Interviewer: The target is an MmcQ/YjbR family DNA-binding protein from Rikenellaceae: MDILDLREYVLSLPRAEETTPFDDATIVYKIAGKWFMVVDVEDLSHIVIHHPVERGIALRDEWREIVPAWHFNKRYWSSVRLDGDLPEAVVRELIRESYIFTIRHNVTPKARREELLRGAEIVAN

The starting nanobody, numbered sequentially along its chain, is: QVQLVESGGGLVQVGGSLRLSCVVSGSVEAFPGMGWYRQAPGKRREMVADIYLRGRKKYAGSVKGRFTISRDNAKKTSYLQMNNVKPEDTGVYYCRLYSEDDYWGQGTQVTVSS

The predicted pose of the binder on its target:
């Protein structure tokens, strides 16, 4: 799975920002200042994504490529291996889910959250 | 209310050793990196050592080969092992946590005496 294609996808998400907040090897993707995906450029075989607790449990049960994220709150963050049998379409959907969950869970105030969800053509329910 | 608490500072003789610890408490969503900085009297605060994802480490040239940074993820703790200390190592040592927000400890004094 090509990490550059995933990067292009991540940056296609409305208002997603790519940053290097503390060194040049750790890339953090943000929405409204909140982290939703992390990549270590010295190990491009995996990405770290954000999710609800129960979604993370289900993902880890279903896919051996998905494990609790090292150095993150393991309830809400998982590492996703890109060099296994995980379909790219699944990885792209997990990235989109991470972006949406981060907006819904972490972005304040409510008006900003709703604005971002409308820009992403996703209606909050 | 994330707090970083340093410990292990004090007086140490030239050529001696000292181990600093930094414990992170409170709710932190992500902590992919931890670091140690120091500030000597009359100087700017400078990086001493950083540890990042997968154990990647960086050191200031002045301490490379003498200091070792490590971390215990289960305890949310970073350590700075200071060996063969020199007078220029004297200063206040600050723990740093690299996260969505940037967190600092209040510092611990290290004094190297002849």
């Amino acid at each position: 799975m090509d990490i550059l294609d995933l990067r292009e996808y991540v940056l296609s998400l409305p208002r997603a920002e790519e940053t290097t907040p503390f060194d040049d090897a750790t890339i953090v993707y943000k929405i409204a200042g909140k982290w939703f995906m992390v990549v270590d450029v010295e190990d491009l075989s995996h990405i770290v994504i954000h999710h609800p607790v129960e979604r993370g449990i289900a993902l880890r049960d279903e896919w051996r490529e998905i494990v609790p994220a090292w150095h993150f709150n393991k309830r809400y963050w998982s590492s996703v291996r890109l060099d296994g049998d995980l379909p790219e379409a699944v990885v792209r959907e997990l990235i989109r889910e991470s972006y949406i969950f981060t907006i819904r869970h972490n972005v304040t105030p409510k008006a900003r959250r709703e604005e971002l969800l409308r820009g992403a053509e996703i209606v909050a329910n | 209310q994330v707090q970083l608490v340093e410990s292990g500072g004090g007086l140490v003789q030239v050529g001696g050793s000292l181990r600093l610890s930094c414990v992170v408490s409170g709710s932190v969503e992500a902590f992919p990196g931890m670091g140690w900085y120091r500030q000597a009297p009359g100087k700017r605060r400078e990086m001493v050592a950083d540890i990042y994802l997968r154990g990647r480490k960086k050191y200031a040239g002045s301490v490379k080969g003498r200091f070792t940074i490590s971390r215990d993820n289960a305890k949310k703790t970073s350590y700075l092992q200071m060996n063969n200390v020199k007078p220029e190592d004297t200063g206040v040592y600050y723990c740093r946590l690299y996260s969505e927000d940037d967190y600092w400890g209040q510092g611990t004094q290290v004094t190297v005496s002849s």

Designer: The structures and binding outcomes here are all predictions, with no affinity measurements behind them.

Interviewer: What happens with Y52->K and R54->H together in the binder's CDR2?

Designer: Predicted binding is essentially unchanged. Y52 packs against the target's F22 and D23, whereas lysine forms a salt bridge with D23. Histidine gives up R54's salt bridge to target D43, instead touching H46 and hydrogen bonding to S79. The binder's R56 also loses its bridge to D23. The gains and losses may roughly cancel, and the starting design remains the parent.

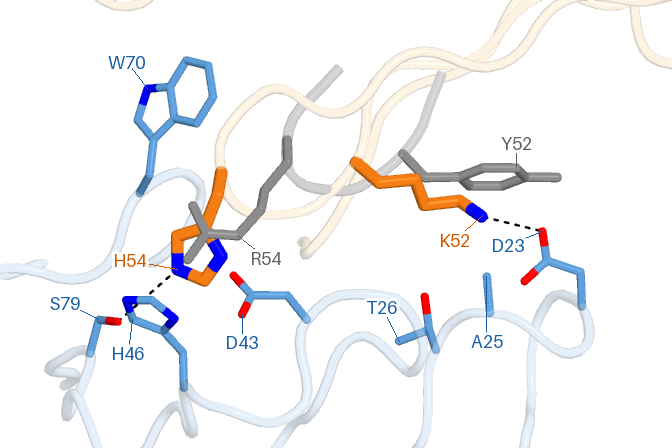
Y52->K and R54->H near target D23, D43, H46 and S79, with old side chains gray, new ones orange and target residues blue. These views use one predicted model apiece and draw its polar contacts as dashes; the discussion ignores those that don't recur across predictions.

Interviewer: How about P32->L in CDR1 with S99->M in CDR3?

Designer: Predicted affinity stays about level. Proline rests on the target's F22 and W35, and leucine extends that contact to T26, V38 and F72. Methionine, like the serine before it, only grazes the target, while the binder's framework N73 loses a hydrogen bond to target H71. The broader packing brings no net gain in this pairing, so neither replacement is kept.

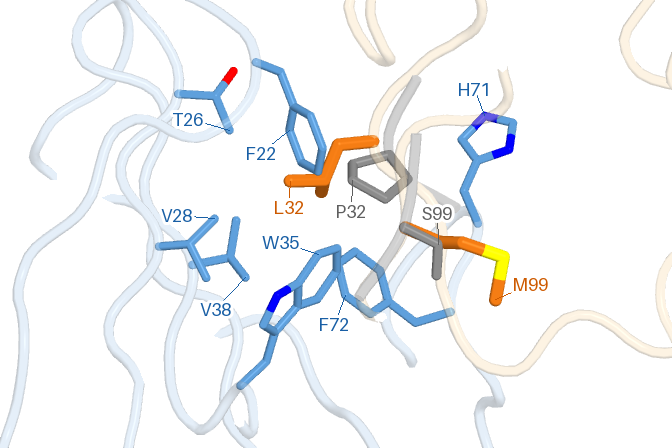
P32->L and S99->M with target F22, T26, W35, V38 and F72.

Interviewer: What does Y98->W do in CDR3?

Designer: It is predicted to bind worse. The parent's tyrosine packs against target F22, but with tryptophan no reliable arrangement of the complex emerges. The larger ring system may fit poorly there, though that is only an inference.

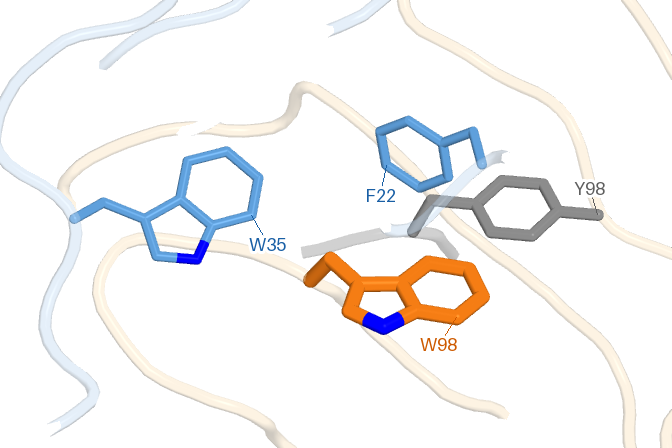
Y98->W beside target F22 and W35.

Interviewer: And E29->Y in CDR1?

Designer: Predicted affinity falls. The glutamate hydrogen bonds to target W77, and its backbone pairs with that of target N73. The tyrosine variant cannot be placed with confidence, so its contacts are unknown. This spot may prefer a carboxylate to a bulky ring.

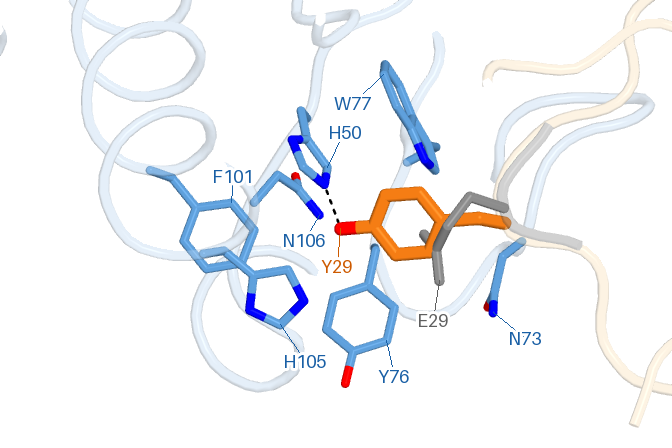
E29->Y near target H50, N73, Y76 and W77.

Interviewer: Back in CDR2, what comes of R56->H?

Designer: That replacement is predicted to destabilize the complex. The arginine forms salt bridges with the target's D23, D40 and E42, hydrogen bonds to T26, and packs against A25 and E42. Histidine is shorter and mostly uncharged, so it probably cannot serve this acidic patch, although its own position is too uncertain to read.

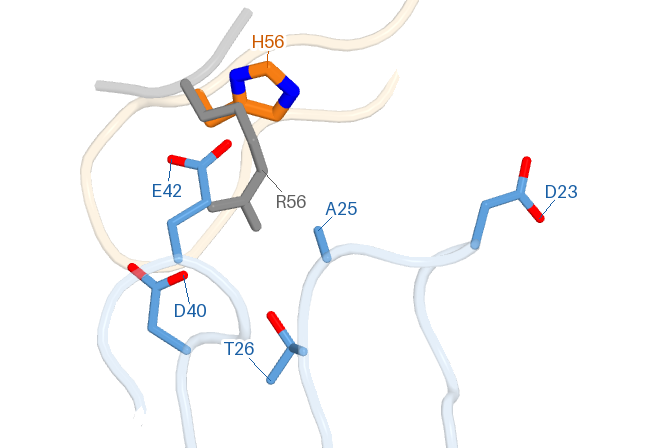
R56->H among target D23, A25, T26, D40 and E42.

Interviewer: What about A30->F in CDR1?

Designer: Predicted binding is reduced. The alanine's methyl group nestles against target W35 and F72. No dependable binding geometry appears with phenylalanine, and I suspect there is too little room beside those rings.

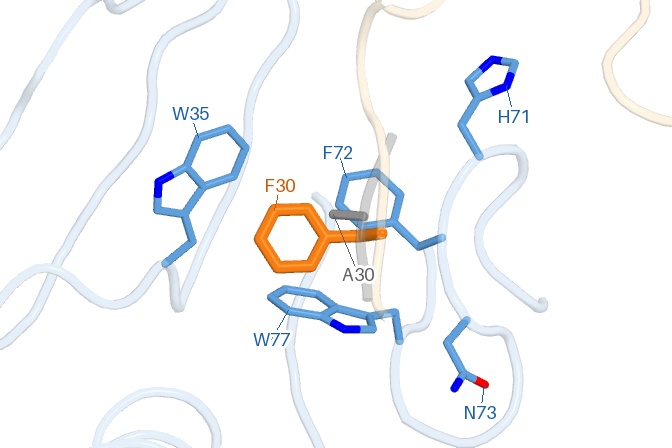
A30->F beside target W35, F72 and W77.

Interviewer: How does R56->K fare?

Designer: It too is predicted to bind worse, and its docking is unresolved. Lysine keeps the positive charge, so charge alone seems insufficient. Arginine's broad guanidinium group can donate hydrogen bonds in several directions, which plausibly suits the target's D23, T26, D40 and E42 better than lysine's compact tip does.

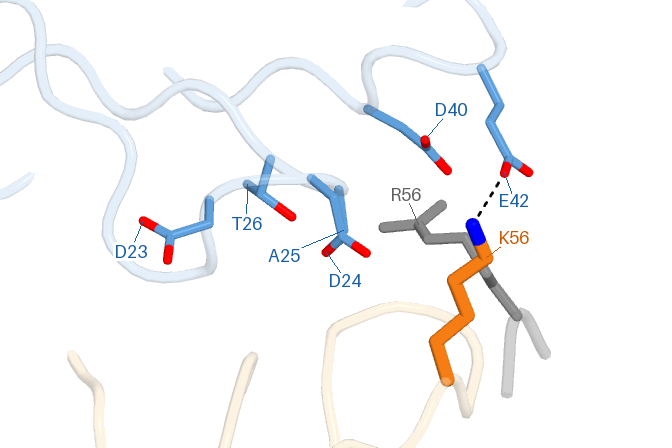
R56->K facing target D23, T26, D40 and E42.

Interviewer: Suppose E29->D in CDR1 is combined with K57->T in CDR2?

Designer: Predicted affinity rises, and this variant becomes the parent. Aspartate keeps the backbone pairing with target N73 and the hydrogen bond to W77, and it now packs against W77 too. Neither lysine nor threonine at binder position 57 makes steady contact. The shorter acid may sit more snugly, but the replacements come together, so neither can take the credit alone.

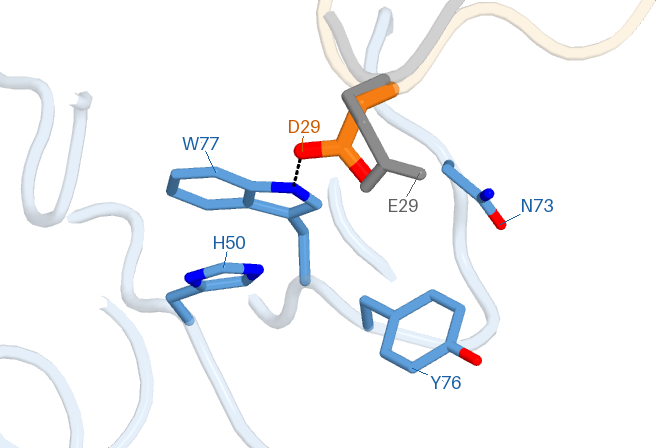
E29->D with target H50, N73, Y76 and W77.

Interviewer: On that parent, what is the effect of A30->V?

Designer: The variant is predicted to bind worse. Alanine's fit against target W35 and F72 gives way to a complex too uncertain to interpret. Valine is much smaller than phenylalanine, yet both lower predicted affinity, which suggests that even a branched side chain crowds this spot.

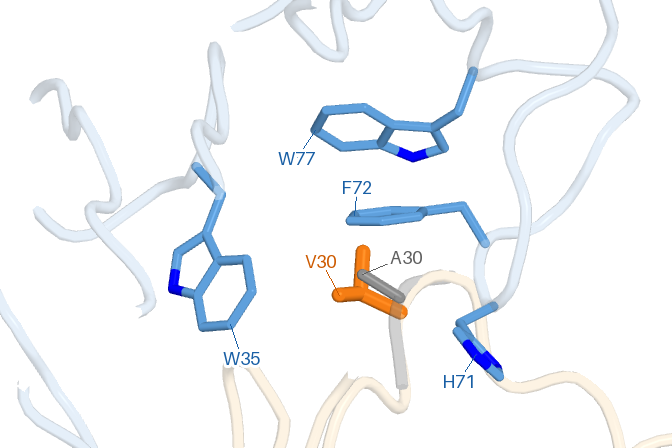
A30->V next to target W35, H71, F72 and W77.

Interviewer: And F31->Y in CDR1 alongside R56->Y?

Designer: Predicted affinity falls sharply, with no trustworthy model of the contacts. The parent's F31 packs on target H71 and F72 and makes a backbone hydrogen bond with H71. Tyrosine adds a hydroxyl there, while at position 56 it removes the charge facing the acidic patch. Losing arginine probably contributes, given the earlier variants, but the effect of F31->Y cannot be separated out.

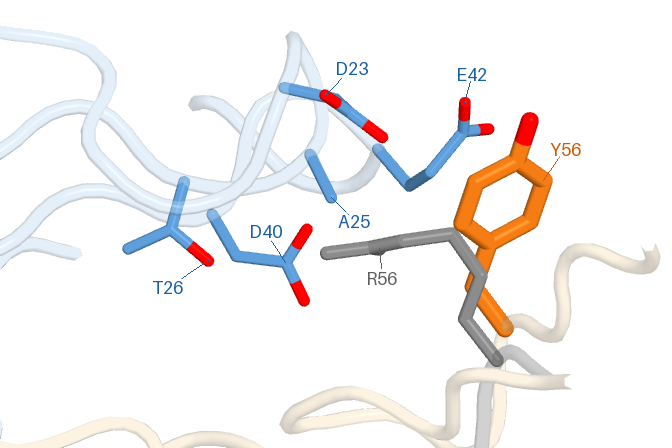
R56->Y at target D23, A25, T26, D40 and E42.

Interviewer: What does D29->Y do on this parent?

Designer: Predicted binding is reduced. Aspartate hydrogen bonds to target W77 and packs against it. Tyrosine packs on the target's H50, Y76 and W77, hydrogen bonds to H50, bonds to W77 through backbone, and retains the backbone pairing with N73. These richer contacts don't explain the decline, but tyrosine has now fallen behind both acids, so the negative charge may matter.

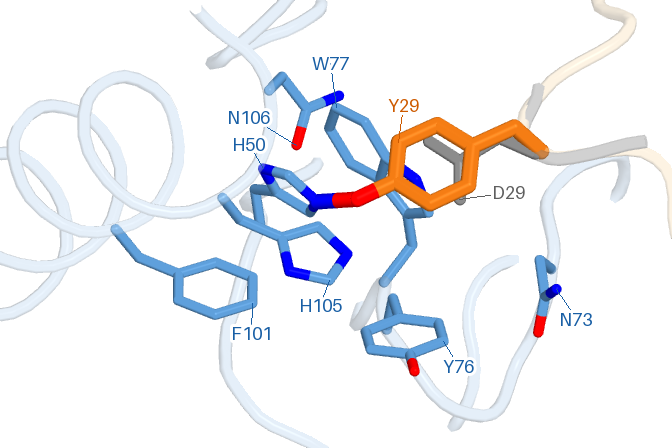
D29->Y among target H50, N73, Y76 and W77.

Interviewer: What about F31->L alone?

Designer: It is predicted to destabilize the complex severely, and the binder no longer settles convincingly on the target. Leucine is hydrophobic too, but it lacks the flat ring that phenylalanine lays against target H71 and F72. That shape appears to be important.

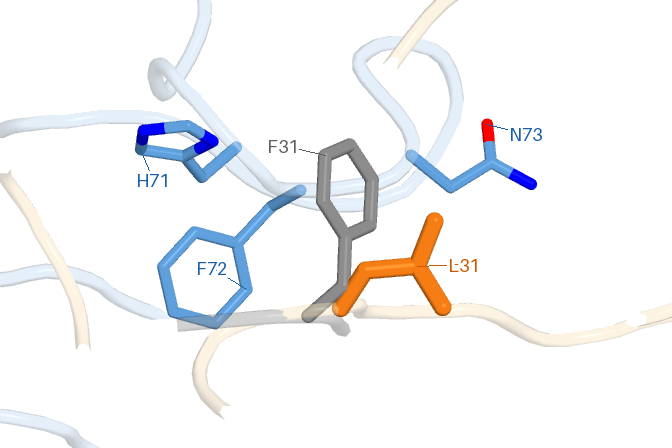
F31->L beside target H71, F72 and N73.

Interviewer: How does P32->V turn out?

Designer: Predicted binding is improved, and the valine is carried forward. It keeps proline's contacts with target F22 and W35 and adds T26 and V38, although binder F31 loses its packing on F72 and L53 its packing on D40. A compact branched side chain may fill this largely hydrophobic patch well. Leucine reaches the same residues without a predicted gain, but it comes with S99->M on an earlier parent, so the comparison is imperfect.

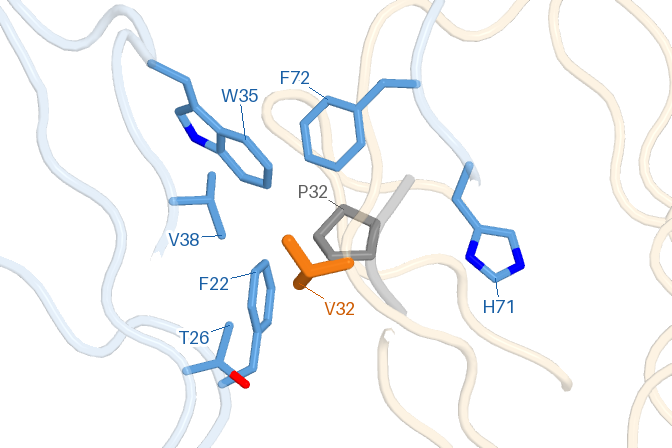
P32->V against target F22, T26, W35 and V38.

Interviewer: In CDR3, what follows from R96->G with Y98->F?

Designer: The pair is predicted to bind far worse, and the resulting geometry is unreliable. In the parent, R96 only brushes target F22, while Y98 packs against it. Glycine could loosen the base of the loop, and phenylalanine removes a hydroxyl. Either or both might be responsible.

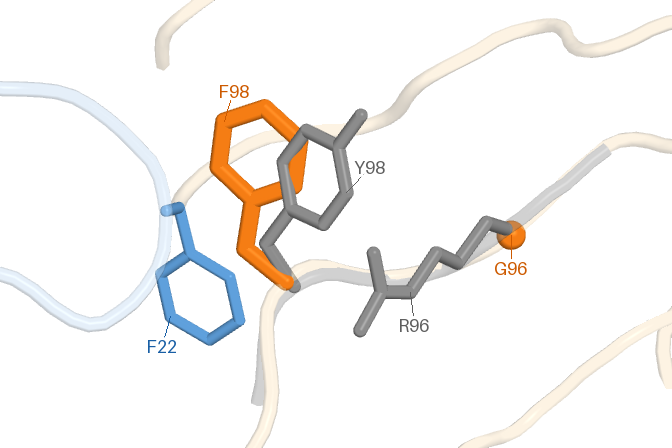
R96->G and Y98->F near target F22, with the variant laid onto the parent's pose.

Interviewer: And G55->D in CDR2?

Designer: This is predicted to stabilize the complex, giving a new parent. Neither glycine nor aspartate holds a steady contact with the target, so the effect looks indirect, perhaps through the shape of the loop. Elsewhere, binder L53 picks up target T26, V32 trades T26 for F72, and A30 leaves W77. D29 swaps its hydrogen bond to W77 for one to target N73. None of these shifts clearly explains the gain.

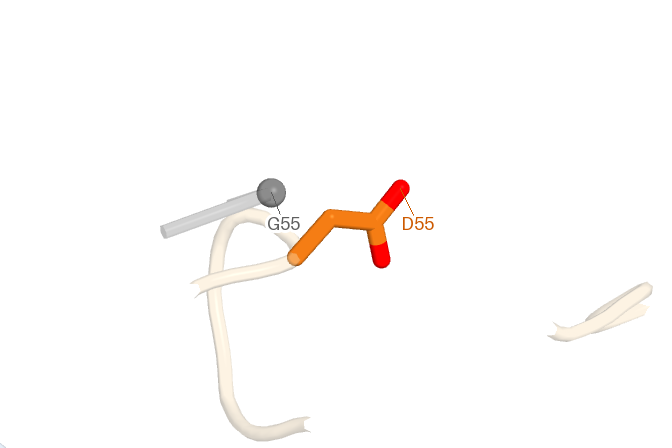
G55->D, with no target residue close enough to be drawn.

Interviewer: What happens with S27->Y in CDR1 and L53->V in CDR2?

Designer: Predicted affinity falls, so the parent stays. Serine hardly reaches target N73, whereas tyrosine packs against it and hydrogen bonds to it. Leucine spans the target's T26, D40 and H71, but valine retains only H71. Binder R56 also loses its salt bridge to E42, and framework N73 its hydrogen bond to the backbone of target W70. Those losses may outweigh the new contact, though neither replacement is seen alone.

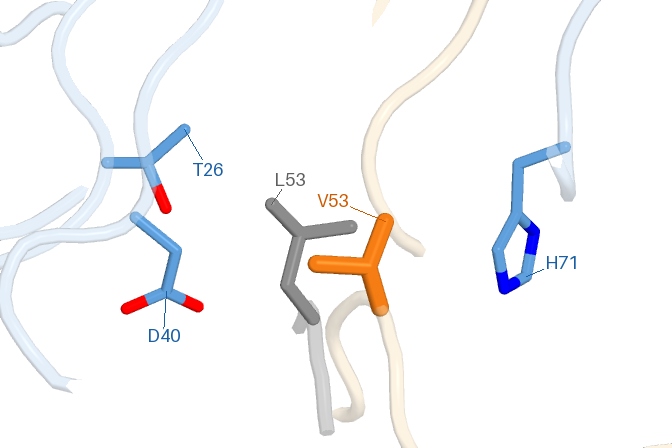
L53->V beside target T26, D40 and H71.

Interviewer: Which design comes out best overall?

Designer: The one carrying E29->D, P32->V, G55->D and K57->T. It is predicted to bind far better than the start, with moderate confidence in the modelled interface. Its sequence is: QVQLVESGGGLVQVGGSLRLSCVVSGSVDAFVGMGWYRQAPGKRREMVADIYLRDRTKYAGSVKGRFTISRDNAKKTSYLQMNNVKPEDTGVYYCRLYSEDDYWGQGTQVTVSS

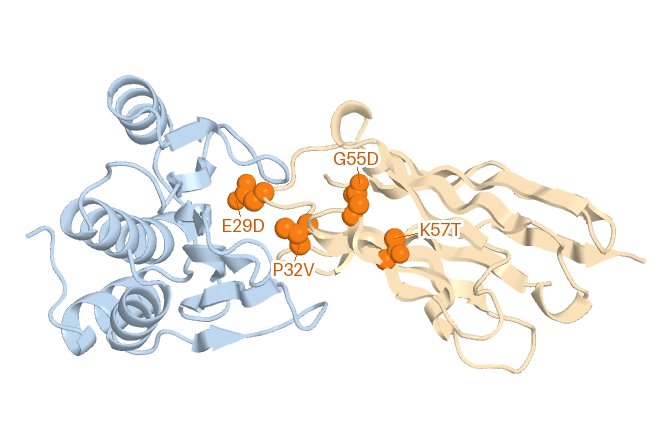
The final complex, with the target pale blue, the binder pale orange and side chains that differ from the start as orange spheres.

Interviewer: So what does this target want from a binder?

Designer: The predictions favor a closely fitted CDR1 against the target's aromatic residues. That means an acid at binder position 29 near target N73, a small alanine at 30 against W35 and F72, phenylalanine at 31 on H71 and F72, and valine at 32 against F22, W35 and F72.

In CDR2, they favor arginine at 56 for the target's D23, D40 and E42, and aspartate at 55 just outside the contact surface. Leucine stays at 53, on weaker evidence. Y52 and R54 contribute contacts, but lysine and histidine together serve about as well. In CDR3, Y98 rests on target F22 and E100 bonds to the backbone of W35. The binder's framework R71 and N73 hydrogen bond to target H71, though they, like E100, are never varied.

The replacements to avoid are tyrosine at 29, larger side chains at 30, leucine at 31, histidine or lysine at 56, tryptophan at 98, and R96->G paired with Y98->F. Additional contacts alone do not reliably raise predicted affinity here, and the predictions favor modest changes that preserve the aromatic packing and R56's salt bridges.